Interviewer: The target is a type II toxin-antitoxin system HicA family toxin from Marinobacteraceae: MKRISSNKDVNKLVHRLRREGWVYQSGKKHGKAELPGIGKVIIPKSPSDRKALLNLTRDIRHLEQQRCWNNA

The starting binder is an antibody Fv: VH: EVQLVQSGAEVKKPGSSVKVSCKASGGISWRYDISWVRQAPGQGLEWMGGIILLLDLANYAQKFQGRVTITADESTSTAYMELSSLRSEDTAVYYCARTYEDLYGDEIGSWGQGTLVTVSS VL: NFMLTQPHSVSESPGKTVTISCTRSSGSIGSLGVYWYQQRPGSAPTTVIYRNNQRPSGVPDRFSGSIDSSSNSASLTISGLKTEDEADYYCQSFDDDYYLMVFGGGTKLTVL

A model of the two together, with the target as the first chain:
Amino acid sequence: MKRISSNKDVNKLVHRLRREGWVYQSGKKHGKAELPGIGKVIIPKSPSDRKALLNLTRDIRHLEQQRCWNNA
Amino acid sequence: EVQLVQSGAEVKKPGSSVKVSCKASGGISWRYDISWVRQAPGQGLEWMGGIILLLDLANYAQKFQGRVTITADESTSTAYMELSSLRSEDTAVYYCARTYEDLYGDEIGSWGQGTLVTVSS
Amino acid sequence: NFMLTQPHSVSESPGKTVTISCTRSSGSIGSLGVYWYQQRPGSAPTTVIYRNNQRPSGVPDRFSGSIDSSSNSASLTISGLKTEDEADYYCQSFDDDYYLMVFGGGTKLTVL
Repeated sequence: MKRISSNKDVNKLVHRLRREGWVYQSGKKHGKAELPGIGKVIIPKSPSDRKALLNLTRDIRHLEQQRCWNNA
Repeated sequence: EVQLVQSGAEVKKPGSSVKVSCKASGGISWRYDISWVRQAPGQGLEWMGGIILLLDLANYAQKFQGRVTITADESTSTAYMELSSLRSEDTAVYYCARTYEDLYGDEIGSWGQGTLVTVSS
Repeated sequence: NFMLTQPHSVSESPGKTVTISCTRSSGSIGSLGVYWYQQRPGSAPTTVIYRNNQRPSGVPDRFSGSIDSSSNSASLTISGLKTEDEADYYCQSFDDDYYLMVFGGGTKLTVL
């Protein structure tokens, strides 16, 4: 099993979100990724907890689902 | 529709390993997960684990922790499940599945055709 | 760390309505979505309900899903039963904390 490296995997995630129209603002311990008009998530820069990463994934997917619903 | 096509049936000896592939015809998408589910003869569905493609993060059922490895290769649009230290009770049909919906509504709940793995001495 | 309990079998006549229950032992049944799969003999499962009550394209509207928070259960309801509906049906949900999938034990539907 490949565990998530904090900085490399976070950078990959942020690049993917930016391609999908999310706006990212970096901070000290975490960043904010916003899907304009829909909502935002807090992305830790050094995620150390698998549960926190899974919850982040669910939050991102929830907002993407809301975007699809609003565009229908 | 995303179609999941799995590798062919295998016959294995106890103590060996098997690696089953699962190719997604529409490409692997970071917006969904790939799960691996098995079904022993006459039994119900049993989740083995999955990979969260958004994070490239595998997660396993406790029963299989230490014996199963799940990976994905985005360049070939293929997910893999490897089960080691095979025993006769591992004889089952192994399915890959996209059990979480695509948020753009393209495809929901695709299952592969299944791969029969027979473990016999 | 929870179980999903389904009846072992149900049966009903063509044209009638059947309801298959799925009871969650701990945690909230509907919060992470309940999924229903149909498996005909010799075939891979197919999804008939996702996210509690949604139907994938191609699934007839006589299939419906619902949540009952008071009994912490989900239900799959099939109206206008046809002989082709004879299959095994599984419910599935997720662990709230760990994103682990859990399947119910399955229900054999017989259409008499």

Where do they meet?

Designer: On a mostly helical target surface, where Leu13, Leu53, Leu54 and Ile60 lie among basic residues such as Arg16, Arg50, Arg58 and Arg61. Heavy-chain CDR-H2 covers the hydrophobic part, with CDR-H1, CDR-H3 and light-chain CDR-L3 also making contact. Numbering is sequential along each chain. All structures and outcomes here are model predictions, so experiments might show something different.

Interviewer: What happens with light-chain L32Y and R51Q?

Designer: The candidate comes out behind the start in the prediction. Light-chain Leu32 only grazes target Arg58, and light-chain Arg51 has no stable contact. The candidate cannot be placed reliably, so the contacts leave the drop unexplained.

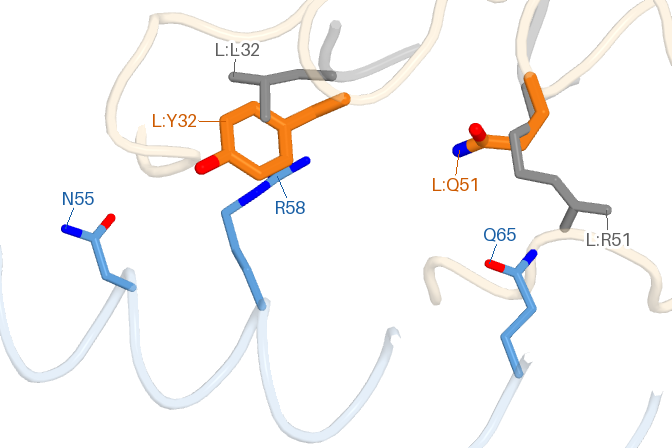
Light-chain L32Y and R51Q overlaid on the earlier pose near target Arg58 and Gln65, with old side chains gray, new ones orange and target residues blue. In every panel, a dashed line is a polar contact in that particular model; some don't hold up in repeat predictions, and the text doesn't count them.

Interviewer: And heavy-chain L54D, L57I and E101P?

Designer: Predicted affinity decreases. In the start, heavy-chain Leu54 nestles against target Leu13, Thr57 and Ile60, and heavy-chain Leu57 against target Ile4 and Arg50. No dependable pose emerges afterward. Putting aspartate's charge into a hydrophobic patch is a plausible cause, though the other mutations may contribute.

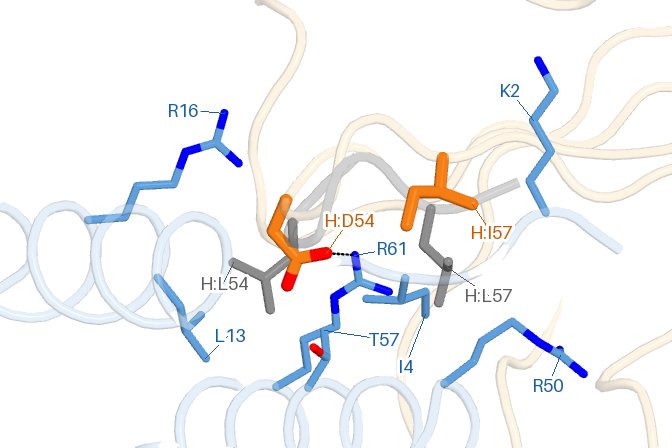
Heavy-chain L54D and L57I with target Ile4, Leu13, Arg50 and Thr57.

Interviewer: What about heavy-chain D33H and I52L with light-chain L32V?

Designer: It is inferior by the score, and its placement is uncertain. Heavy-chain Asp33 originally forms a salt bridge with target Arg61, which histidine cannot reproduce. Heavy-chain Ile52 rests on target Leu54 and Thr57, where leucine's different branching may fit less well.

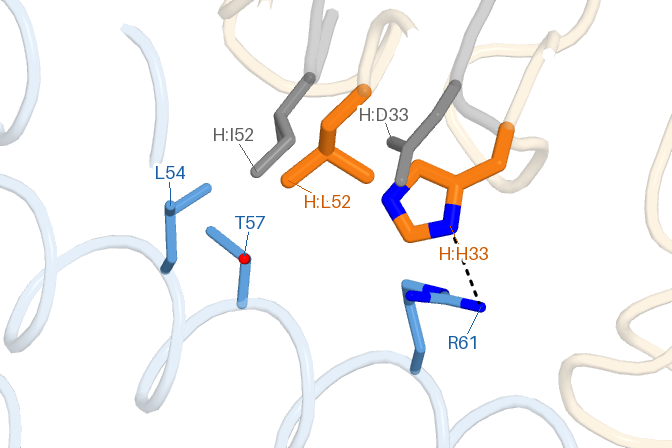
Heavy-chain I52L and D33H with target Leu54, Thr57 and Arg61.

Interviewer: How do heavy-chain L55V, E101L and L103H fare?

Designer: Predicted affinity increases, and this replaces the start as the working design. Heavy-chain Val55 keeps target Leu13 but releases target Leu53. Heavy-chain His103 merely brushes target Arg58, where leucine lay against target Arg61 and Glu64, and heavy-chain position 101 still has no steady partner. The gain may be indirect: heavy-chain Trp30 adds a backbone hydrogen bond with target Arg61, and heavy-chain Arg31 a salt bridge with target Glu64, despite nearing the like charge of target Arg67.

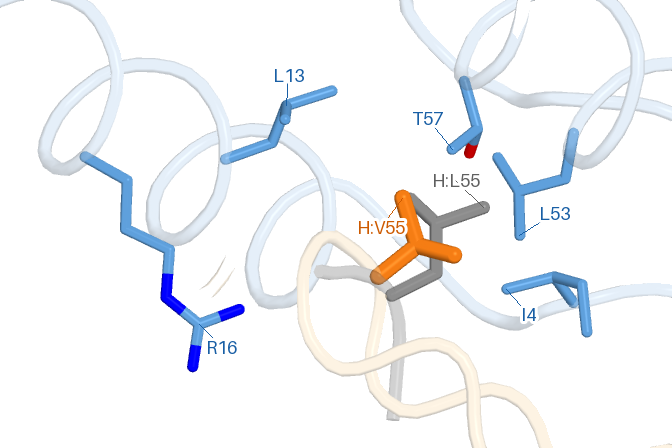
Heavy-chain L55V with target Leu13 and Leu53.

Interviewer: What follows from heavy-chain Y32W, D33Q and L54Y?

Designer: The candidate comes out far behind in the prediction, without a reliable pose. Glutamine removes the charge that pairs heavy-chain Asp33 with target Arg61, which also has a backbone hydrogen bond with heavy-chain Tyr32. Tyrosine may be too bulky for the niche of heavy-chain Leu54, but these effects cannot be separated.

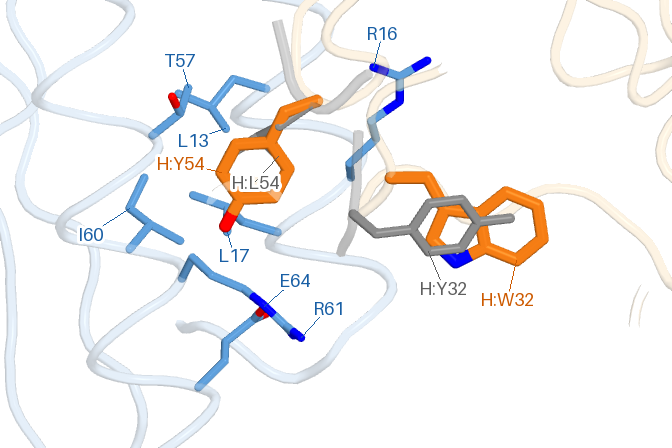
Heavy-chain L54Y and Y32W with target Leu13, Ile60 and Arg61.

Interviewer: And heavy-chain R31L and V55F with light-chain D96L?

Designer: Predicted affinity decreases. Heavy-chain Leu31 lies against target Arg61 and Glu64, giving up arginine's salt bridges to target Glu20 and Glu64. Heavy-chain Phe55 trades target Leu13 for Asp9 and Leu53, while light-chain position 96 stays unengaged. The new packing seems not to repay the lost charge pairs.

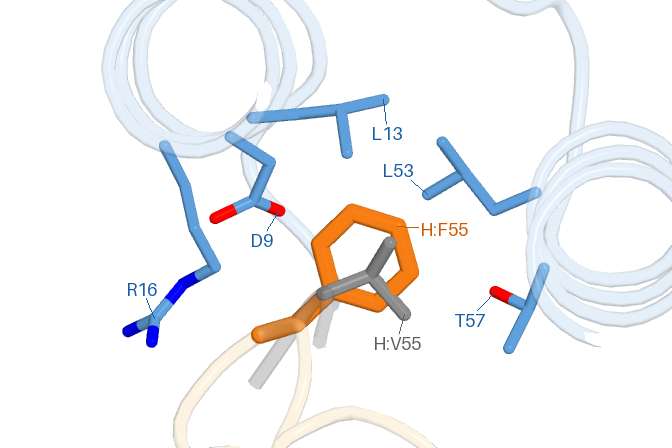
Heavy-chain V55F with target Asp9, Leu13 and Leu53.

Interviewer: What do heavy-chain I52Q and A58W do?

Designer: They leave the candidate inferior by the score. Heavy-chain Ile52 touches target Leu54, a poor partner for polar glutamine, and tryptophan adds bulk where heavy-chain Ala58 has no lasting contact. Either could matter, but there is no trustworthy pose to inspect.

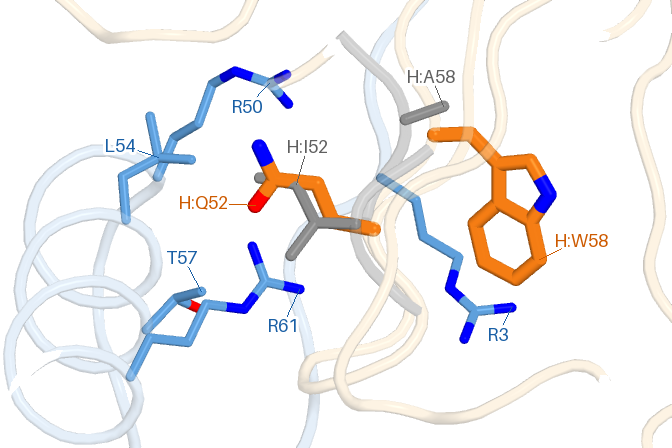
Heavy-chain A58W and I52Q with target Arg50, Leu54 and Thr57.

Interviewer: How about heavy-chain W30S, V55L and H103R?

Designer: This comes out behind in the prediction. Heavy-chain Ser30 replaces tryptophan's broad packing with a hydrogen bond to target Glu20, and heavy-chain Leu55 regains target Leu53. Heavy-chain Arg103 finds no partner, and heavy-chain Asp102 loses its salt bridge with target Arg61. Added positive charge may unsettle CDR-H3 beside the target's arginines.

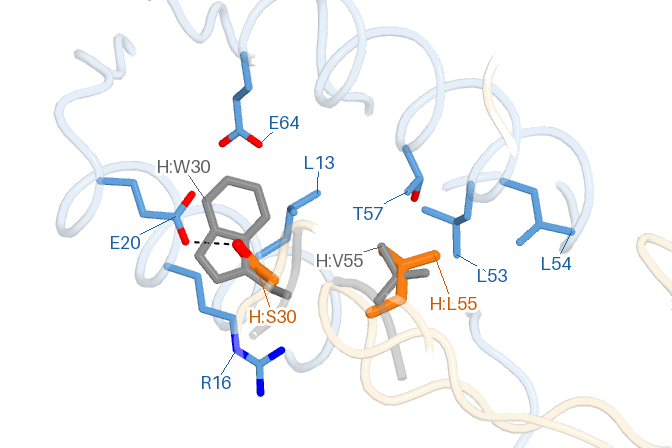
Heavy-chain V55L and W30S with target Leu13, Glu20 and Leu53.

Interviewer: And heavy-chain W30S with light-chain Y98L?

Designer: That pair is superior by the score and joins the working design. Heavy-chain Ser30 keeps only target Arg16, whereas tryptophan also reached target Glu20, Arg61 and Glu64. Light-chain Leu98 just reaches target Leu54, where tyrosine had no steady contact. The binder shifts and sheds other contacts too, so the gain has no clear explanation.

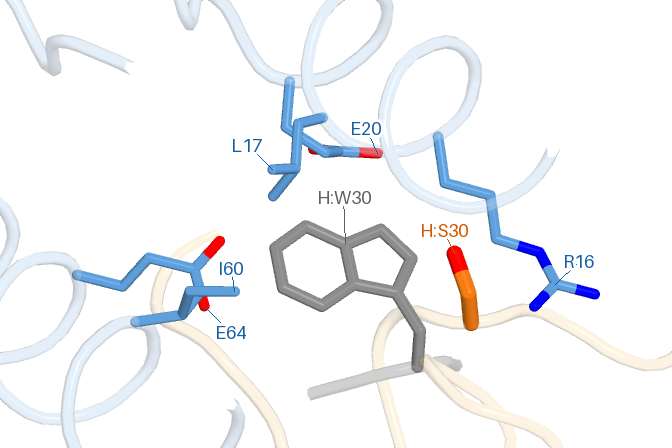
Heavy-chain W30S with target Arg16, Glu20 and Glu64.

Interviewer: What about heavy-chain R31K and T99S with light-chain F94L?

Designer: The candidate comes out ahead in the prediction and becomes the working design. Heavy-chain Lys31 preserves the salt bridge with target Glu20, and the other two positions have no stable contact before or after. The pose moves, however, and heavy-chain Leu101 now settles against target Leu54 and Arg58, with a backbone hydrogen bond to target Arg61. That may be the benefit, though no single mutation can be credited.

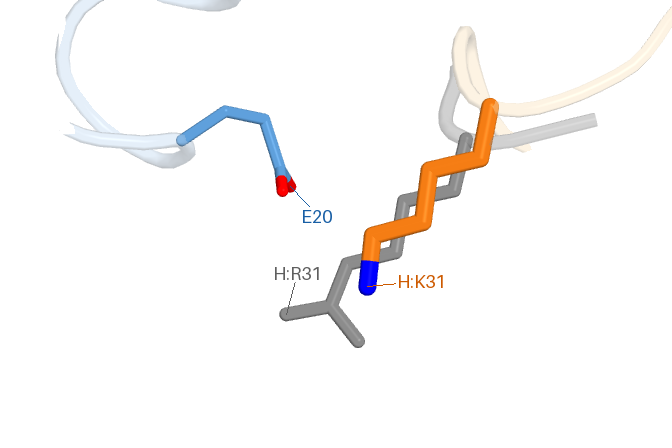
Heavy-chain R31K with target Glu20.

Interviewer: How do heavy-chain S30W, K31R and L101F compare?

Designer: Predicted affinity decreases sharply. Heavy-chain Trp30 and Arg31 each engage target Glu20 and Glu64, but heavy-chain Phe101 holds none of leucine's contacts. As the binder moves, heavy-chain Asp102 and His103 also let go of target Arg58. Extra CDR-H1 contact apparently cannot compensate for dislodging CDR-H3.

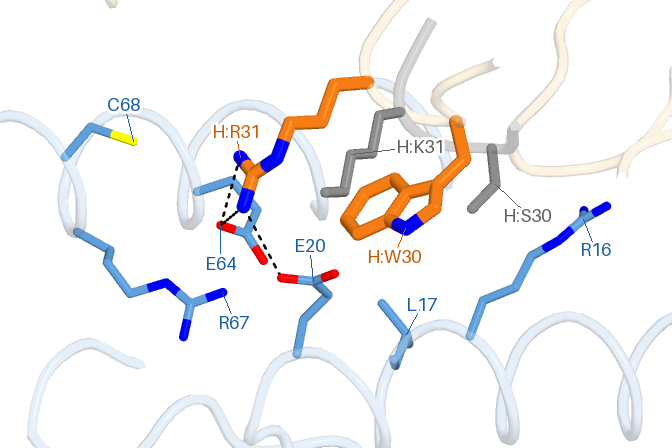
Heavy-chain S30W and K31R with target Arg16, Glu20 and Glu64.

Interviewer: And heavy-chain K31R and Y100E with light-chain L32D?

Designer: By the score, it is far inferior. Heavy-chain Arg31 touches target Glu20 without a salt bridge, heavy-chain Glu100 loses tyrosine's packing against target Arg61, and light-chain Asp32 loses a faint contact with target Arg58. Heavy-chain Leu101 disengages in the altered pose. Simply adding acids near a basic surface does not appear sufficient.

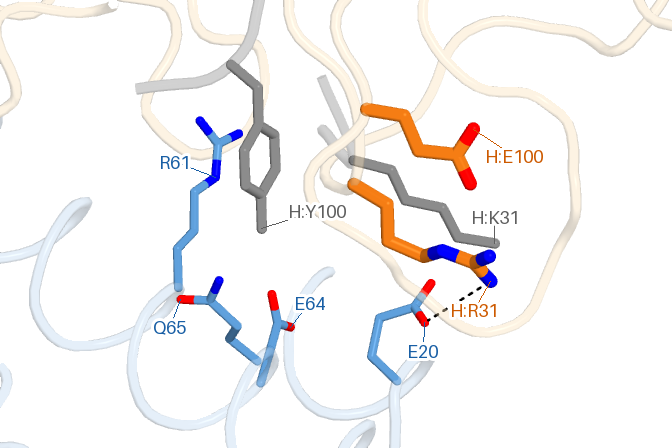
Heavy-chain K31R and Y100E with target Glu20 and Arg61.

Interviewer: What happens with heavy-chain D33E and Y100F plus light-chain R51T?

Designer: The prediction puts it far behind. Locally, little looks amiss: heavy-chain Glu33 and Phe100 both retain target Arg61, and light-chain Thr51 meets target Gln65 and Trp69. But the binder repositions, and heavy-chain Leu101 loses target Leu54 and its backbone bond with target Arg61. Even conservative mutations may disturb the seating of a loop.

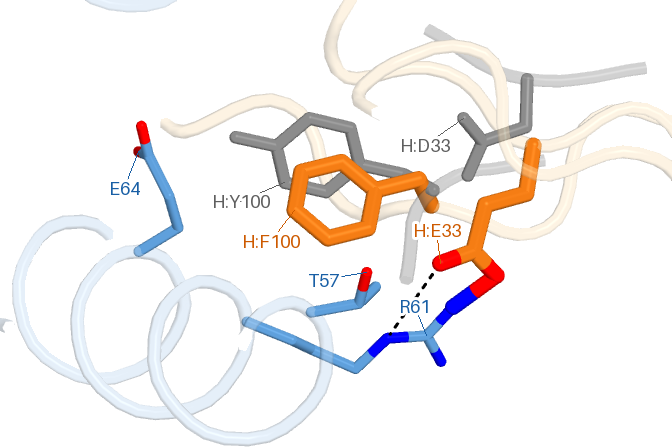
Heavy-chain Y100F and D33E near target Arg61 and Glu64, with the old binder overlaid on the new pose.

Interviewer: What about heavy-chain K31H and Y100D?

Designer: There is a large decrease in predicted affinity. Heavy-chain His31 hydrogen-bonds to target Glu64 but lacks the salt bridge with target Glu20. Heavy-chain Asp100 leaves target Arg61, and heavy-chain Leu101 again detaches as the pose changes. Both acids tried at heavy-chain position 100 lose that contact, suggesting the arginine is better met there by a ring.

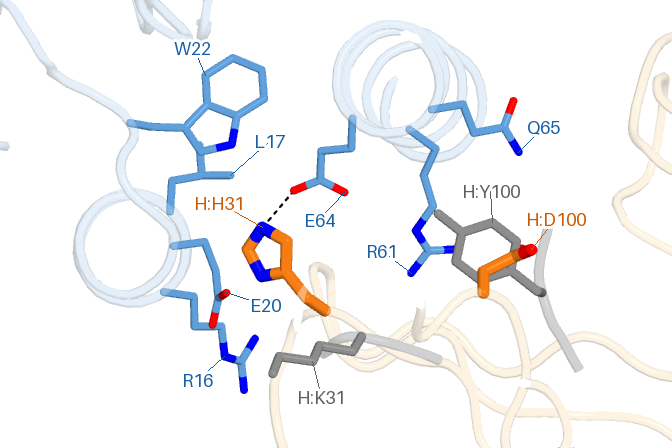
Heavy-chain K31H and Y100D with target Glu20, Arg61 and Glu64.

Interviewer: And heavy-chain L53F, D56Y and Y100F?

Designer: The candidate is inferior by the score. Heavy-chain Phe53 and Tyr56 reach the target's N-terminus in a shifted pose, while the salt bridges from heavy-chain Asp56 to target Lys12 and Arg16 disappear. Heavy-chain Phe100 scarcely meets target Arg61, and heavy-chain Leu101 loses its packing. The new contacts seem a poor exchange.

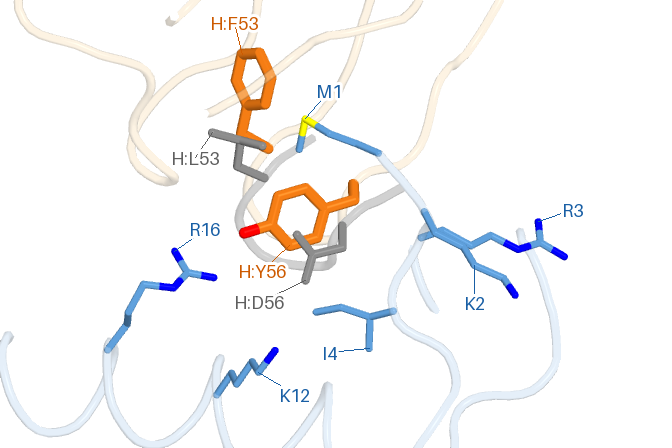
Heavy-chain D56Y and L53F with target Met1, Arg3, Lys12 and Arg16.

Interviewer: How do heavy-chain S30E, K31N and H103E fare?

Designer: They come out behind in the prediction. Heavy-chain Glu30 keeps serine's contacts, but neutral heavy-chain Asn31 forfeits the salt bridge with target Glu20. Heavy-chain Glu103 holds target His62 while losing histidine's packing against target Arg58 and hydrogen bond to target Asp59. Either loss could account for the result.

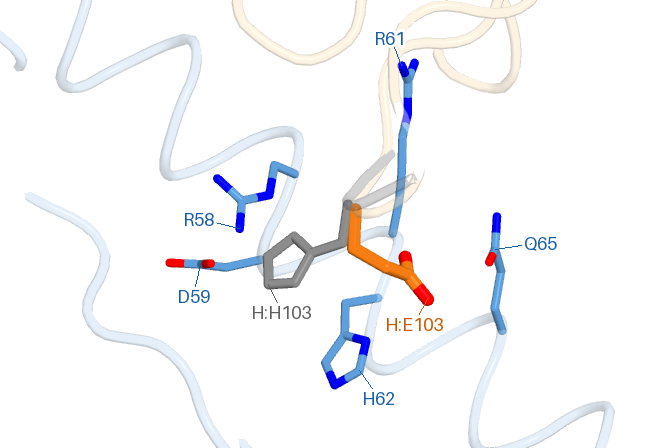
Heavy-chain H103E with target Arg58, Asp59 and His62.

Interviewer: What do heavy-chain N59D and D102W with light-chain L98D give?

Designer: A candidate that is greatly inferior by the score. Heavy-chain Asp59 turns a hydrogen bond with target Arg50 into a salt bridge, while light-chain Asp98 loses a backbone bond to that residue. Heavy-chain Trp102 abandons aspartate's bonds to target Arg58 and Gln65 for a patch around target Leu17 and Ile60. The large ring may pull the binder out of position.

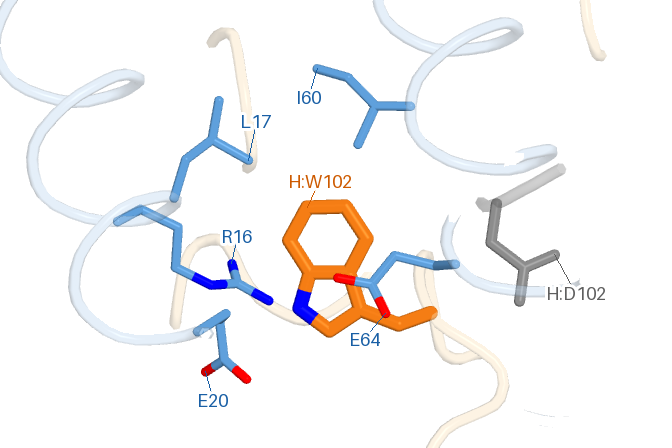
Heavy-chain D102W near target Leu17, Glu20 and Ile60, with the old binder overlaid on the new pose.

Interviewer: And heavy-chain D56G and N59G with light-chain Y99D?

Designer: Predicted affinity decreases steeply, and no convincing pose remains. The glycines remove side chains that bond with target Lys12, Arg16 and Arg50. Light-chain Tyr99 lies across target Lys51, Leu54 and Arg58 and hydrogen-bonds to target Asn55 and Arg58, a span aspartate is unlikely to cover. Several anchors probably go at once.

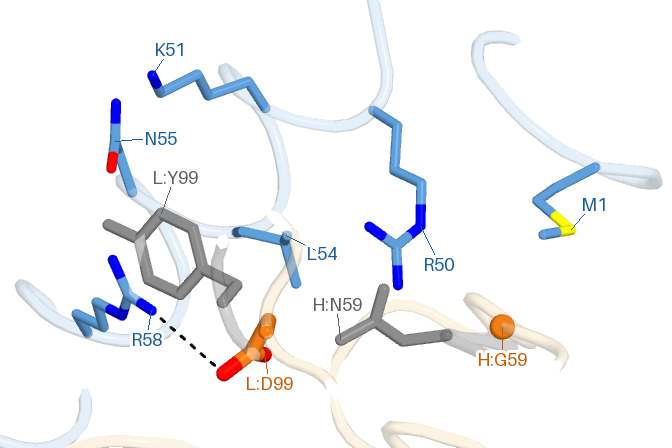
Light-chain Y99D and heavy-chain N59G with target Arg50, Leu54, Asn55 and Arg58.

Interviewer: Which design is best overall?

Designer: The working design carrying heavy-chain W30S, R31K, L55V, T99S, E101L and L103H with light-chain F94L and Y98L. It comes out far ahead of the start in the prediction, with moderate confidence in its interface. Its sequence is: VH: EVQLVQSGAEVKKPGSSVKVSCKASGGISSKYDISWVRQAPGQGLEWMGGIILLVDLANYAQKFQGRVTITADESTSTAYMELSSLRSEDTAVYYCARSYLDHYGDEIGSWGQGTLVTVSS VL: NFMLTQPHSVSESPGKTVTISCTRSSGSIGSLGVYWYQQRPGSAPTTVIYRNNQRPSGVPDRFSGSIDSSSNSASLTISGLKTEDEADYYCQSLDDDLYLMVFGGGTKLTVL

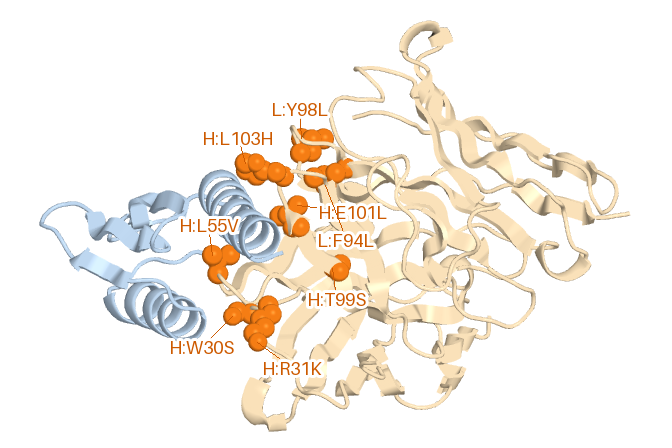
The final complex, with the target pale blue, the binder pale orange and side chains that differ from the start as orange spheres.

Interviewer: So what does this target want from a binder?

Designer: The predictions favor aliphatic side chains on its hydrophobic patch: heavy-chain Ile52, Leu54, Val55 and Leu57 over target Leu13, Leu53, Leu54, Thr57 and Ile60. Around them, they favor well-placed charges: heavy-chain Asp33 for target Arg61, heavy-chain Asp56 and Glu74 for target Arg16, and heavy-chain Lys31 for target Glu20.

They also favor a small heavy-chain Ser30 in this setting, and a closely seated CDR-H3. Heavy-chain Tyr100 lays a ring against target Arg61, heavy-chain Leu101 covers target Leu54 and Arg58 alongside light-chain Tyr99, and heavy-chain Asp102 and His103 supply hydrogen bonds.

They disfavor polar or bulky replacements in the CDR-H2 hydrophobic cluster, acids in place of those tyrosines, and new contacts gained at the cost of unseating heavy-chain Leu101. Because the mutations come in groups, each single-position preference remains an inference.